A lone tryptophan sat amid the largely hydrophobic, helical binding site on the target, a TetR/AcrR family transcriptional regulator from Aneurinibacillus aneurinilyticus. The starting design, a 63-residue minibinder, laid two helices across that surface. All structures here were models, so every effect on binding is a prediction rather than a measurement.

Target sequence: MRRQRIYQIRNTAAEIYLEKGMNMEMGDIARKAGLGRGTVYHYYNNKISLIEDLLIEAFEEAQKITMETLNTNESPLIRLEQYAKCQLGSWIKQPFVFILFKNLFQSKPIPIQNYDELLNNFQTHLYSPVT

Starting binder: MTENEIEDIQLQQIVAKTVAEVKKKSGEMGKSLKLQKALMDITEFLLQPAVAALKKDRDAAQQ

Folding the sequences together gives this model.
Amino acid sequence: MRRQRIYQIRNTAAEIYLEKGMNMEMGDIARKAGLGRGTVYHYYNNKISLIEDLLIEAFEEAQKITMETLNTNESPLIRLEQYAKCQLGSWIKQPFVFILFKNLFQSKPIPIQNYDELLNNFQTHLYSPVT
Amino acid sequence: MTENEIEDIQLQQIVAKTVAEVKKKSGEMGKSLKLQKALMDITEFLLQPAVAALKKDRDAAQQ
Repeated sequence: MRRQRIYQIRNTAAEIYLEKGMNMEMGDIARKAGLGRGTVYHYYNNKISLIEDLLIEAFEEAQKITMETLNTNESPLIRLEQYAKCQLGSWIKQPFVFILFKNLFQSKPIPIQNYDELLNNFQTHLYSPVT
Repeated sequence: MTENEIEDIQLQQIVAKTVAEVKKKSGEMGKSLKLQKALMDITEFLLQPAVAALKKDRDAAQQ
């Protein structure tokens, strides 16, 4: 399935990135995912676009969970407990995506054109409640 | 101890419980110690700002 193969490629890429950083190559992703290089390039032109998609997906998922749990009318304890419960499932299911995500906040910038804009949008929208 | 001070302790207890659960579940799934540590760090990294936002929201509502 197309969505399942995209997730396989993305999670594999995040794993390689954790080990090699920007030295990761599309060939490494293909080998570890058990796919041909042509198959990986069918979905992503290069590693930078793949990294950008990983960041966007992680940000969108985090915003959805924030809206569904933290931005409710429940007590602070209920809101945090629900947020943690929902995020735990996502962190365990796709761990390397979120490790990549944290590394971008705490490490040297990735050489992507929109790094500062992505980081600013994340900081502005993820942890600020809409109330 | 005020109600807010008790709640703040309880919020941090939720953070600690969640970090411990991430370590436990990631270990049960066979994740490396390096990955387990990274997941614990990201869990803390995401939950502490959430706690801060919840406390700020509570304090504003009490005005």

Each mutant was made from the parent sequence, meaning the best design up to that point, and every swap was in the binder.

## Mutant 1: L54I

Binder Leu54, on the second helix, nestled among target Leu70, Pro76, Arg79 and Leu80. With isoleucine there, the mutant came out level with the parent sequence in the prediction and was not kept. Ile54 reached the same residues, suggesting that this patch accepted either branching of an aliphatic side chain.

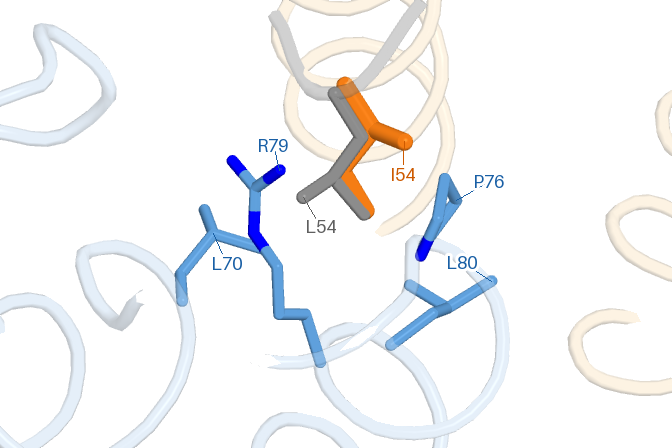
L54I beside target Leu70, Pro76, Arg79 and Leu80, with the old side chain gray, the new one orange and target residues blue. Throughout, dashed lines are the polar contacts of just the one model drawn; the text goes by what most predictions agree on, which may be fewer bonds.

## Mutant 2: M29R+V51S

Binder Met29, at the end of the first helix, lay against target Ile92, and Val51 against target Leu80. The prediction was a tie, so the parent sequence stood. Arg29 still met Ile92, probably through its aliphatic stem, while Ser51 only grazed Leu80.

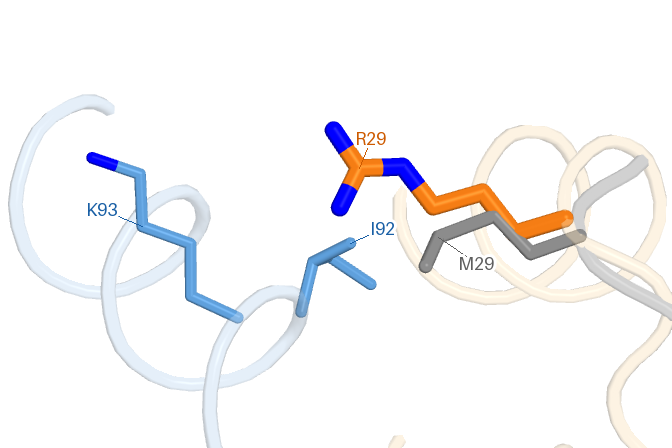
M29R with target Ile92 and Lys93.

## Mutant 3: R58W

Arg58, late in the binder's second helix, just brushed target Pro76. Tryptophan came out behind in the prediction. It did settle against Pro76, but binder Glu7 lost target Leu77, so the bulky ring may have disturbed the neighboring helix.

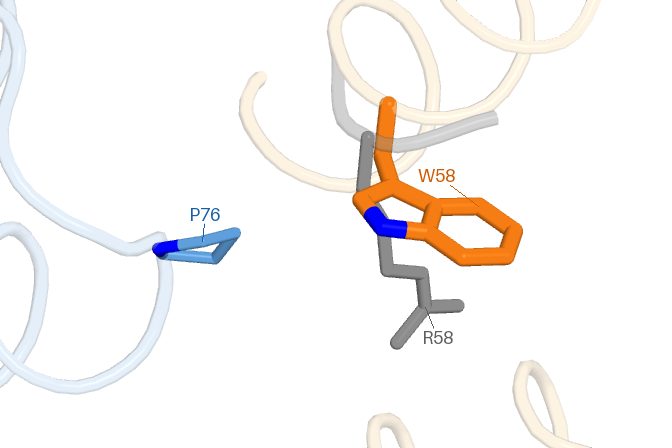
R58W with target Pro76.

## Mutant 4: D57E

Binder Asp57 formed a salt bridge with target Arg79. Lengthening the acid left the prediction about even, and the swap was not retained. Glu57 preserved the bridge and reached target Val130, and binder Leu39 picked up target Phe98, without evident benefit.

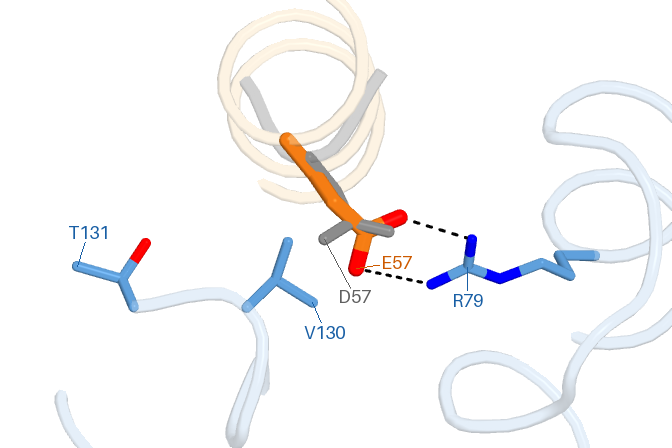
D57E with target Arg79, Val130 and Thr131.

## Mutant 5: L46Y+L54R

Binder Leu46 rested on the target's tryptophan, Trp91, while Leu54 filled the patch around target Leu70 and Leu80. This pair fell far behind in the prediction, and the binder could not be placed reliably. Burying a charge beside target Arg79 was a plausible cause, though the larger tyrosine could also have contributed.

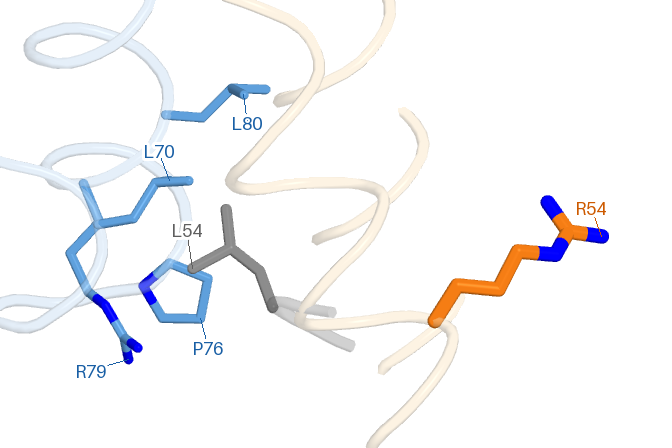
L54R laid onto the parent sequence's pose, with target Leu70, Pro76, Arg79 and Leu80.

## Mutant 6: K34A+D57E

Binder Lys34 skimmed target Leu18, and Asp57 paired with target Arg79. The mutant came out neither ahead nor behind in the prediction and was set aside. Ala34 had no stable partner, and Glu57 again held the bridge. Binder Leu39 gained target Trp91 while binder Ala50 lost target Leu70, perhaps an even trade.

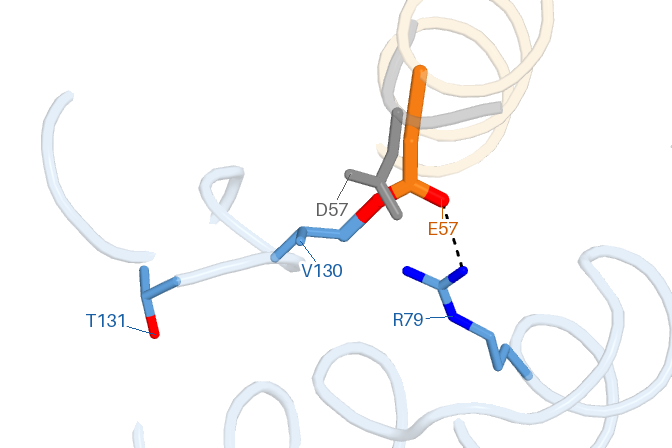
D57E in this double mutant, with target Arg79, Val130 and Thr131.

## Mutant 7: K34M+L47T

Whereas binder Lys34 hardly reached target Leu18, Leu47 sat against target Tyr83, Ala84 and Trp91. Swapping both made no real difference to the prediction, and the parent sequence stayed. Thr47 only brushed target Leu80 and Tyr83, but Met34 engaged Leu18 and the backbone of binder Leu46 hydrogen-bonded to Tyr83. Those gains may have masked the cost of a smaller side chain.

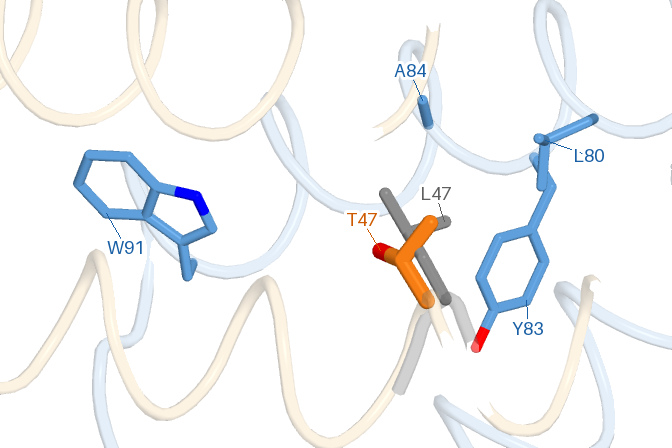
L47T with target Leu80, Tyr83, Ala84 and Trp91.

## Mutant 8: E7Q+I42V

Binder Glu7, early in the first helix, lay over target Pro76 and Leu77, and Ile42, on the second, met target Phe98 and Lys102. The pair came out ahead in the prediction and became the parent sequence. Both new residues kept the old partners, so contacts did not explain the gain. A neutral amide may have suited the nonpolar surface better than an acid, but neither swap was tested alone.

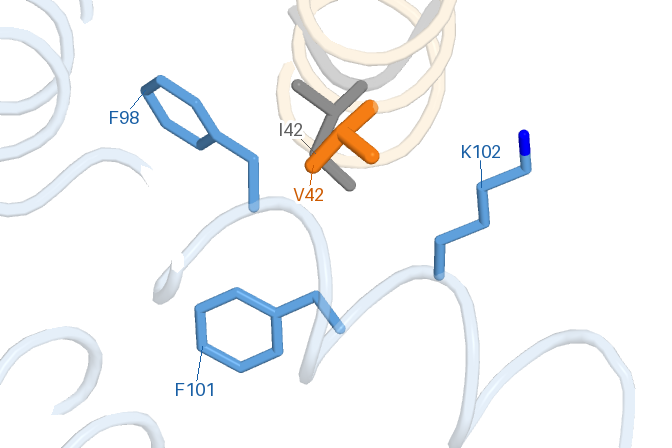
I42V with target Phe98, Phe101 and Lys102.

## Mutant 9: Q10L+L11I

On the binder's first helix, Gln10 touched target Leu77, and Leu11 spanned target Pro76, Leu77 and Leu80. The prediction put this mutant behind. Leu10 still met Leu77, but Ile11 held only Leu80. Farther off, binder Leu35 gained target Pro95 and binder Phe45 lost target Phe101. Reduced reach at position 11 seemed the likelier cause.

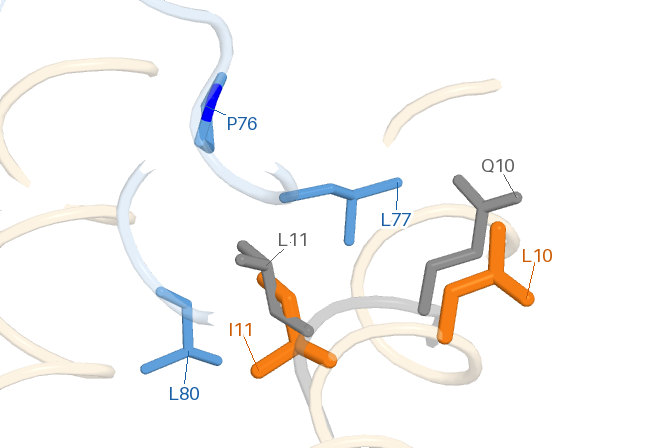
Q10L+L11I with target Pro76, Leu77 and Leu80.

## Mutant 10: L11P+K25G

Binder Leu11 covered target Pro76, Leu77 and Leu80, while Lys25 lay along target Leu88 and Ile92. The mutant ended far behind in the prediction, with no trustworthy placement. Proline lacks the amide hydrogen a helix uses, and glycine loosens the backbone, so together they probably destabilized the first helix as well as stripping its packing.

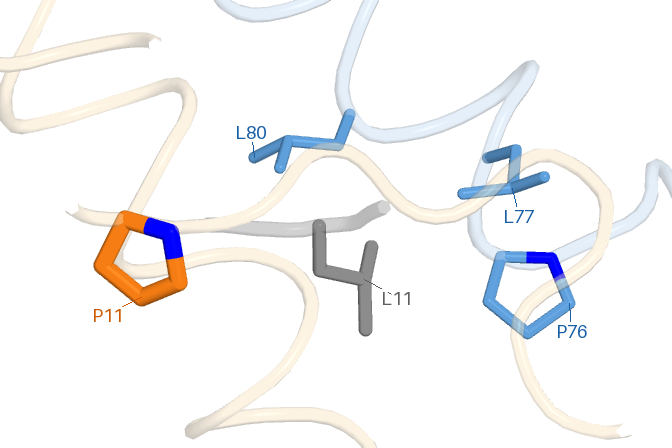
L11P laid onto the parent sequence's pose, with target Pro76, Leu77 and Leu80.

## Mutant 11: L47W+V51E

In this parent sequence, Leu47 contacted target Tyr83 and Ala84, and Val51 contacted target Leu80. The swaps left the design far behind in the prediction, and its binding mode was uncertain. Smaller polar residues had been tolerated at each position, which pointed to excess bulk, a buried charge, or both.

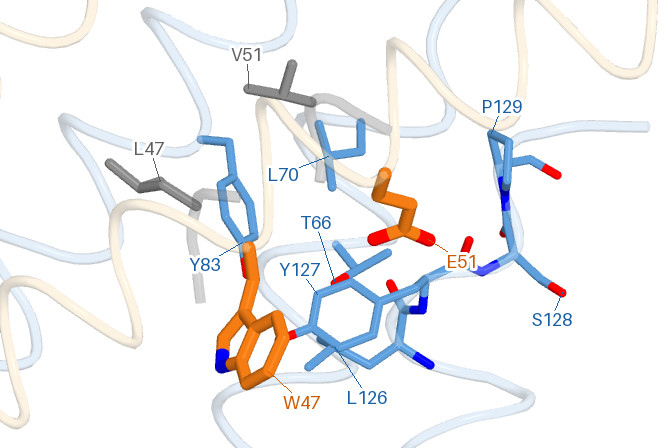
L47W+V51E laid onto the parent sequence's pose, with target Thr66, Leu70, Tyr83 and Leu126 through Pro129.

## Mutant 12: L39K+L54E

Binder Leu39 leaned on target Pro95, and Leu54 occupied the patch beside target Arg79. Charging both sent the mutant far behind in the prediction. The binder shifted: Lys39 now met target Leu70 and Tyr83 and hydrogen-bonded to the backbone of target Leu126, while Glu54 grazed target Leu18, Phe98 and Lys102. The first helix also lost contacts, suggesting that one or both leucines had helped set the binder's position.

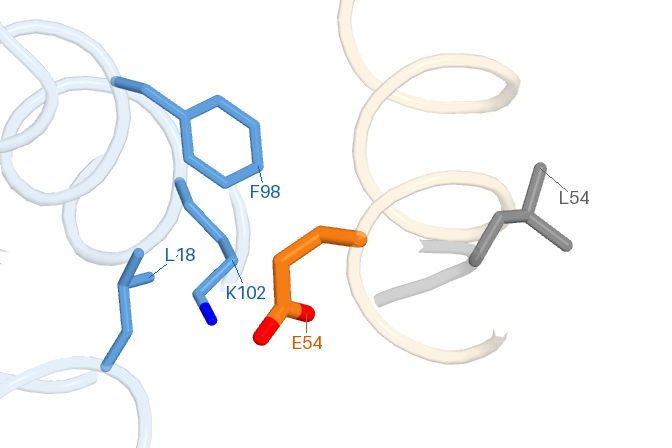
L54E with target Leu18, Phe98 and Lys102, the old binder laid onto the new pose.

## Mutant 13: F45S+L46Q

Binder Phe45 lay against target Phe101 and Phe105, and Leu46 against target Trp91 and Phe101. In the prediction, the polar pair came out behind. Ser45 merely skimmed target Tyr127, and Gln46 made only glancing contact with nearby rings, although binder Leu35 gained target Ile99. Uncovering the aromatic cluster was the likely cost.

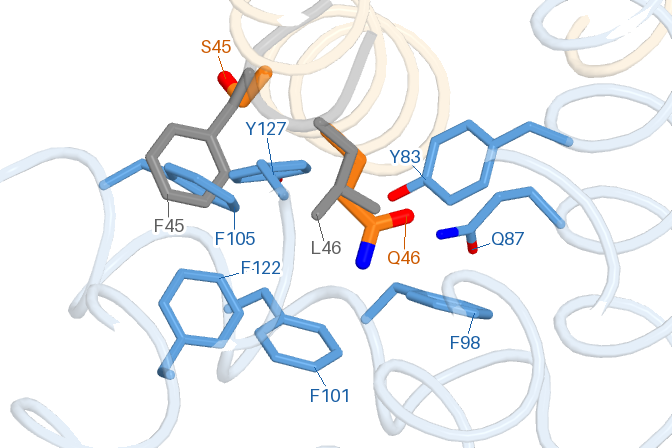
F45S+L46Q with target Tyr83, Gln87, Phe98, Phe101, Phe105, Phe122 and Tyr127.

## Mutant 14: L11V

This swap alone shortened binder Leu11, which bridged target Pro76, Leu77 and Leu80. Valine finished behind leucine in the prediction. Like isoleucine, it kept only Leu80, and binder Ile14 also lost target Leu77. Both β-branched residues apparently lacked the reach that leucine gets by branching farther from the backbone.

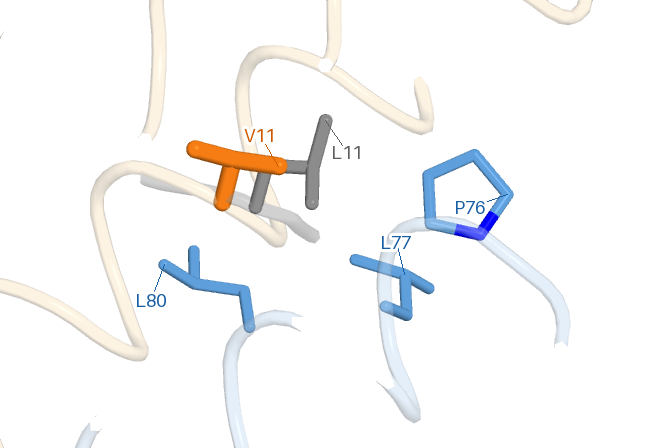
L11V with target Pro76, Leu77 and Leu80.

## Mutant 15: K31Y

Lys31, in the loop between the binder's helices, had no lasting contact with the target. Tyrosine moved the design ahead in the prediction and was carried forward. It hydrogen-bonded to the backbone of target Ile92 and rested on target Pro95, which binder Leu35 now also touched. Anchoring the loop probably outweighed binder Phe45's loss of target Phe101.

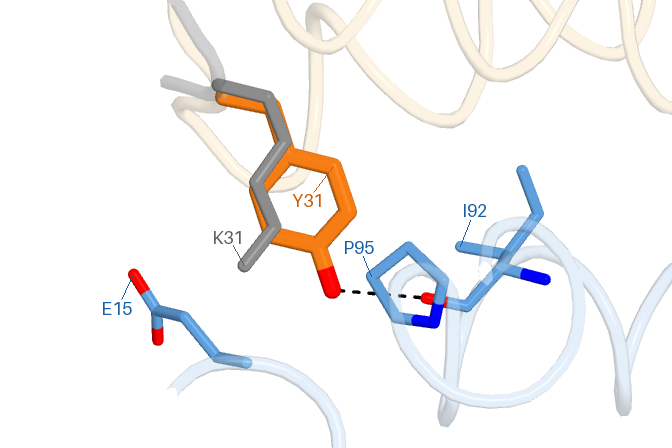
K31Y with target Glu15, Ile92 and Pro95.

## Mutant 16: A38G+L46E

Binder Ala38 touched target Ile99, and Leu46 touched target Trp91. This mutant came out ahead in the prediction and took over as the parent sequence. Gly38 scarcely reached Ile99, while Glu46 stayed against Trp91, presumably through its methylenes. Binder Val22 and Leu39 gained Trp91 and binder Asp41 gained target Lys102, though binder Pro49 lost target Tyr127. The helices may have settled more snugly around the tryptophan, but the credit could not be divided between the swaps.

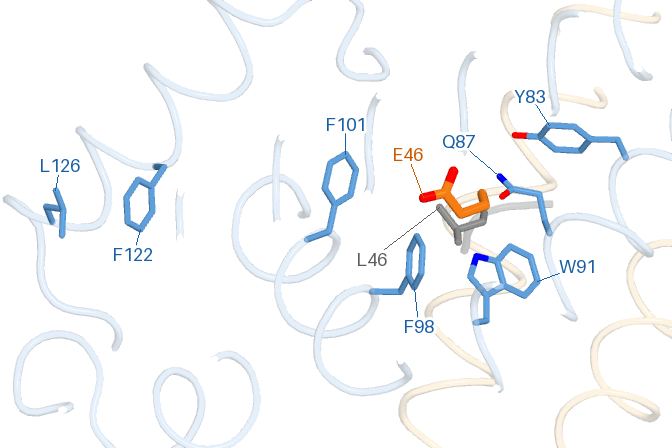
L46E with target Tyr83, Gln87, Trp91, Phe98, Phe101, Phe122 and Leu126.

## Mutant 17: K25R+F45E

Binder Lys25 ran along target Leu88 and Ile92, and Phe45 now covered target Phe101, Lys102 and Phe105. Replacing them put the design behind in the prediction. Arg25 kept only Ile92, Glu45 found no steady partner, and binder Asp41 lost Lys102. As in mutant 13, removing the ring probably hurt, though again it was not the only swap.

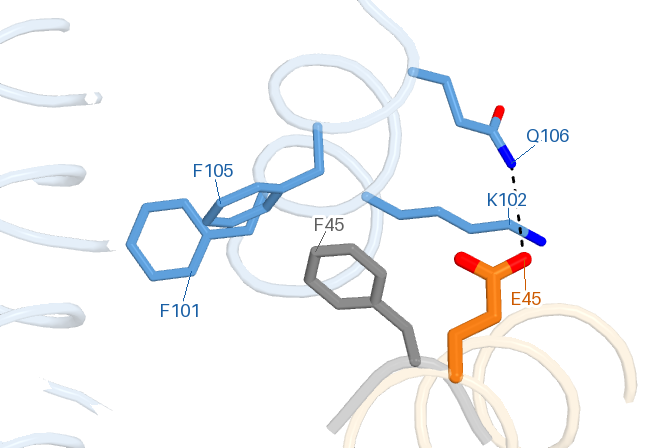
F45E with target Phe101, Lys102, Phe105 and Gln106.

## The resulting design and what the target favored

The best design was mutant 16, which carried E7Q+K31Y+A38G+I42V+L46E. It came out far ahead of the start in the prediction, with a confidently modeled interface.

Final binder: MTENEIQDIQLQQIVAKTVAEVKKKSGEMGYSLKLQKGLMDVTEFELQPAVAALKKDRDAAQQ

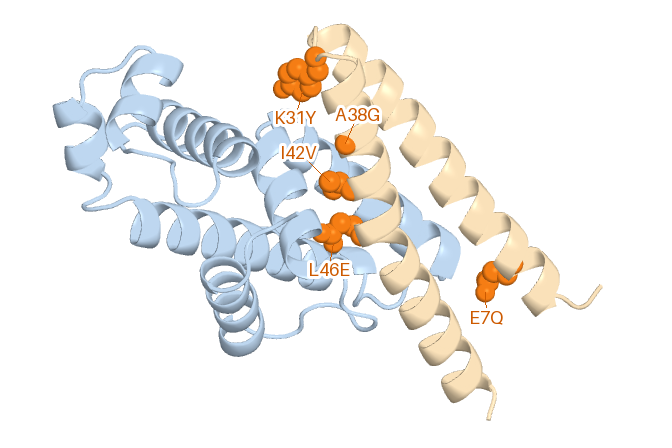
The whole final complex, with the target pale blue, the binder pale orange and side chains that differ from the start as orange spheres.

The predictions favored a binder with leucine at 11 and leucine or isoleucine at 54, both covering the surface around target Pro76 and Leu80. They also favored designs that kept Phe45 against target Phe101 and Phe105, and a loop tyrosine at 31 reaching target Ile92 and Pro95. In the best design, binder Val22, Leu39, Val42, Thr43, Glu46 and Leu47 surrounded target Trp91, and in earlier ones either acid at 57 served to pair with target Arg79. Gln7 with Val42, and Gly38 with Glu46, were supported only as pairs.

The predictions argued against β-branching at binder position 11 and tryptophan at 58. On the less certain evidence of double swaps, they also disfavored charge at 39, 51 or 54, large aromatics at 46 or 47, polar residues at 45, and helix breakers in the first helix.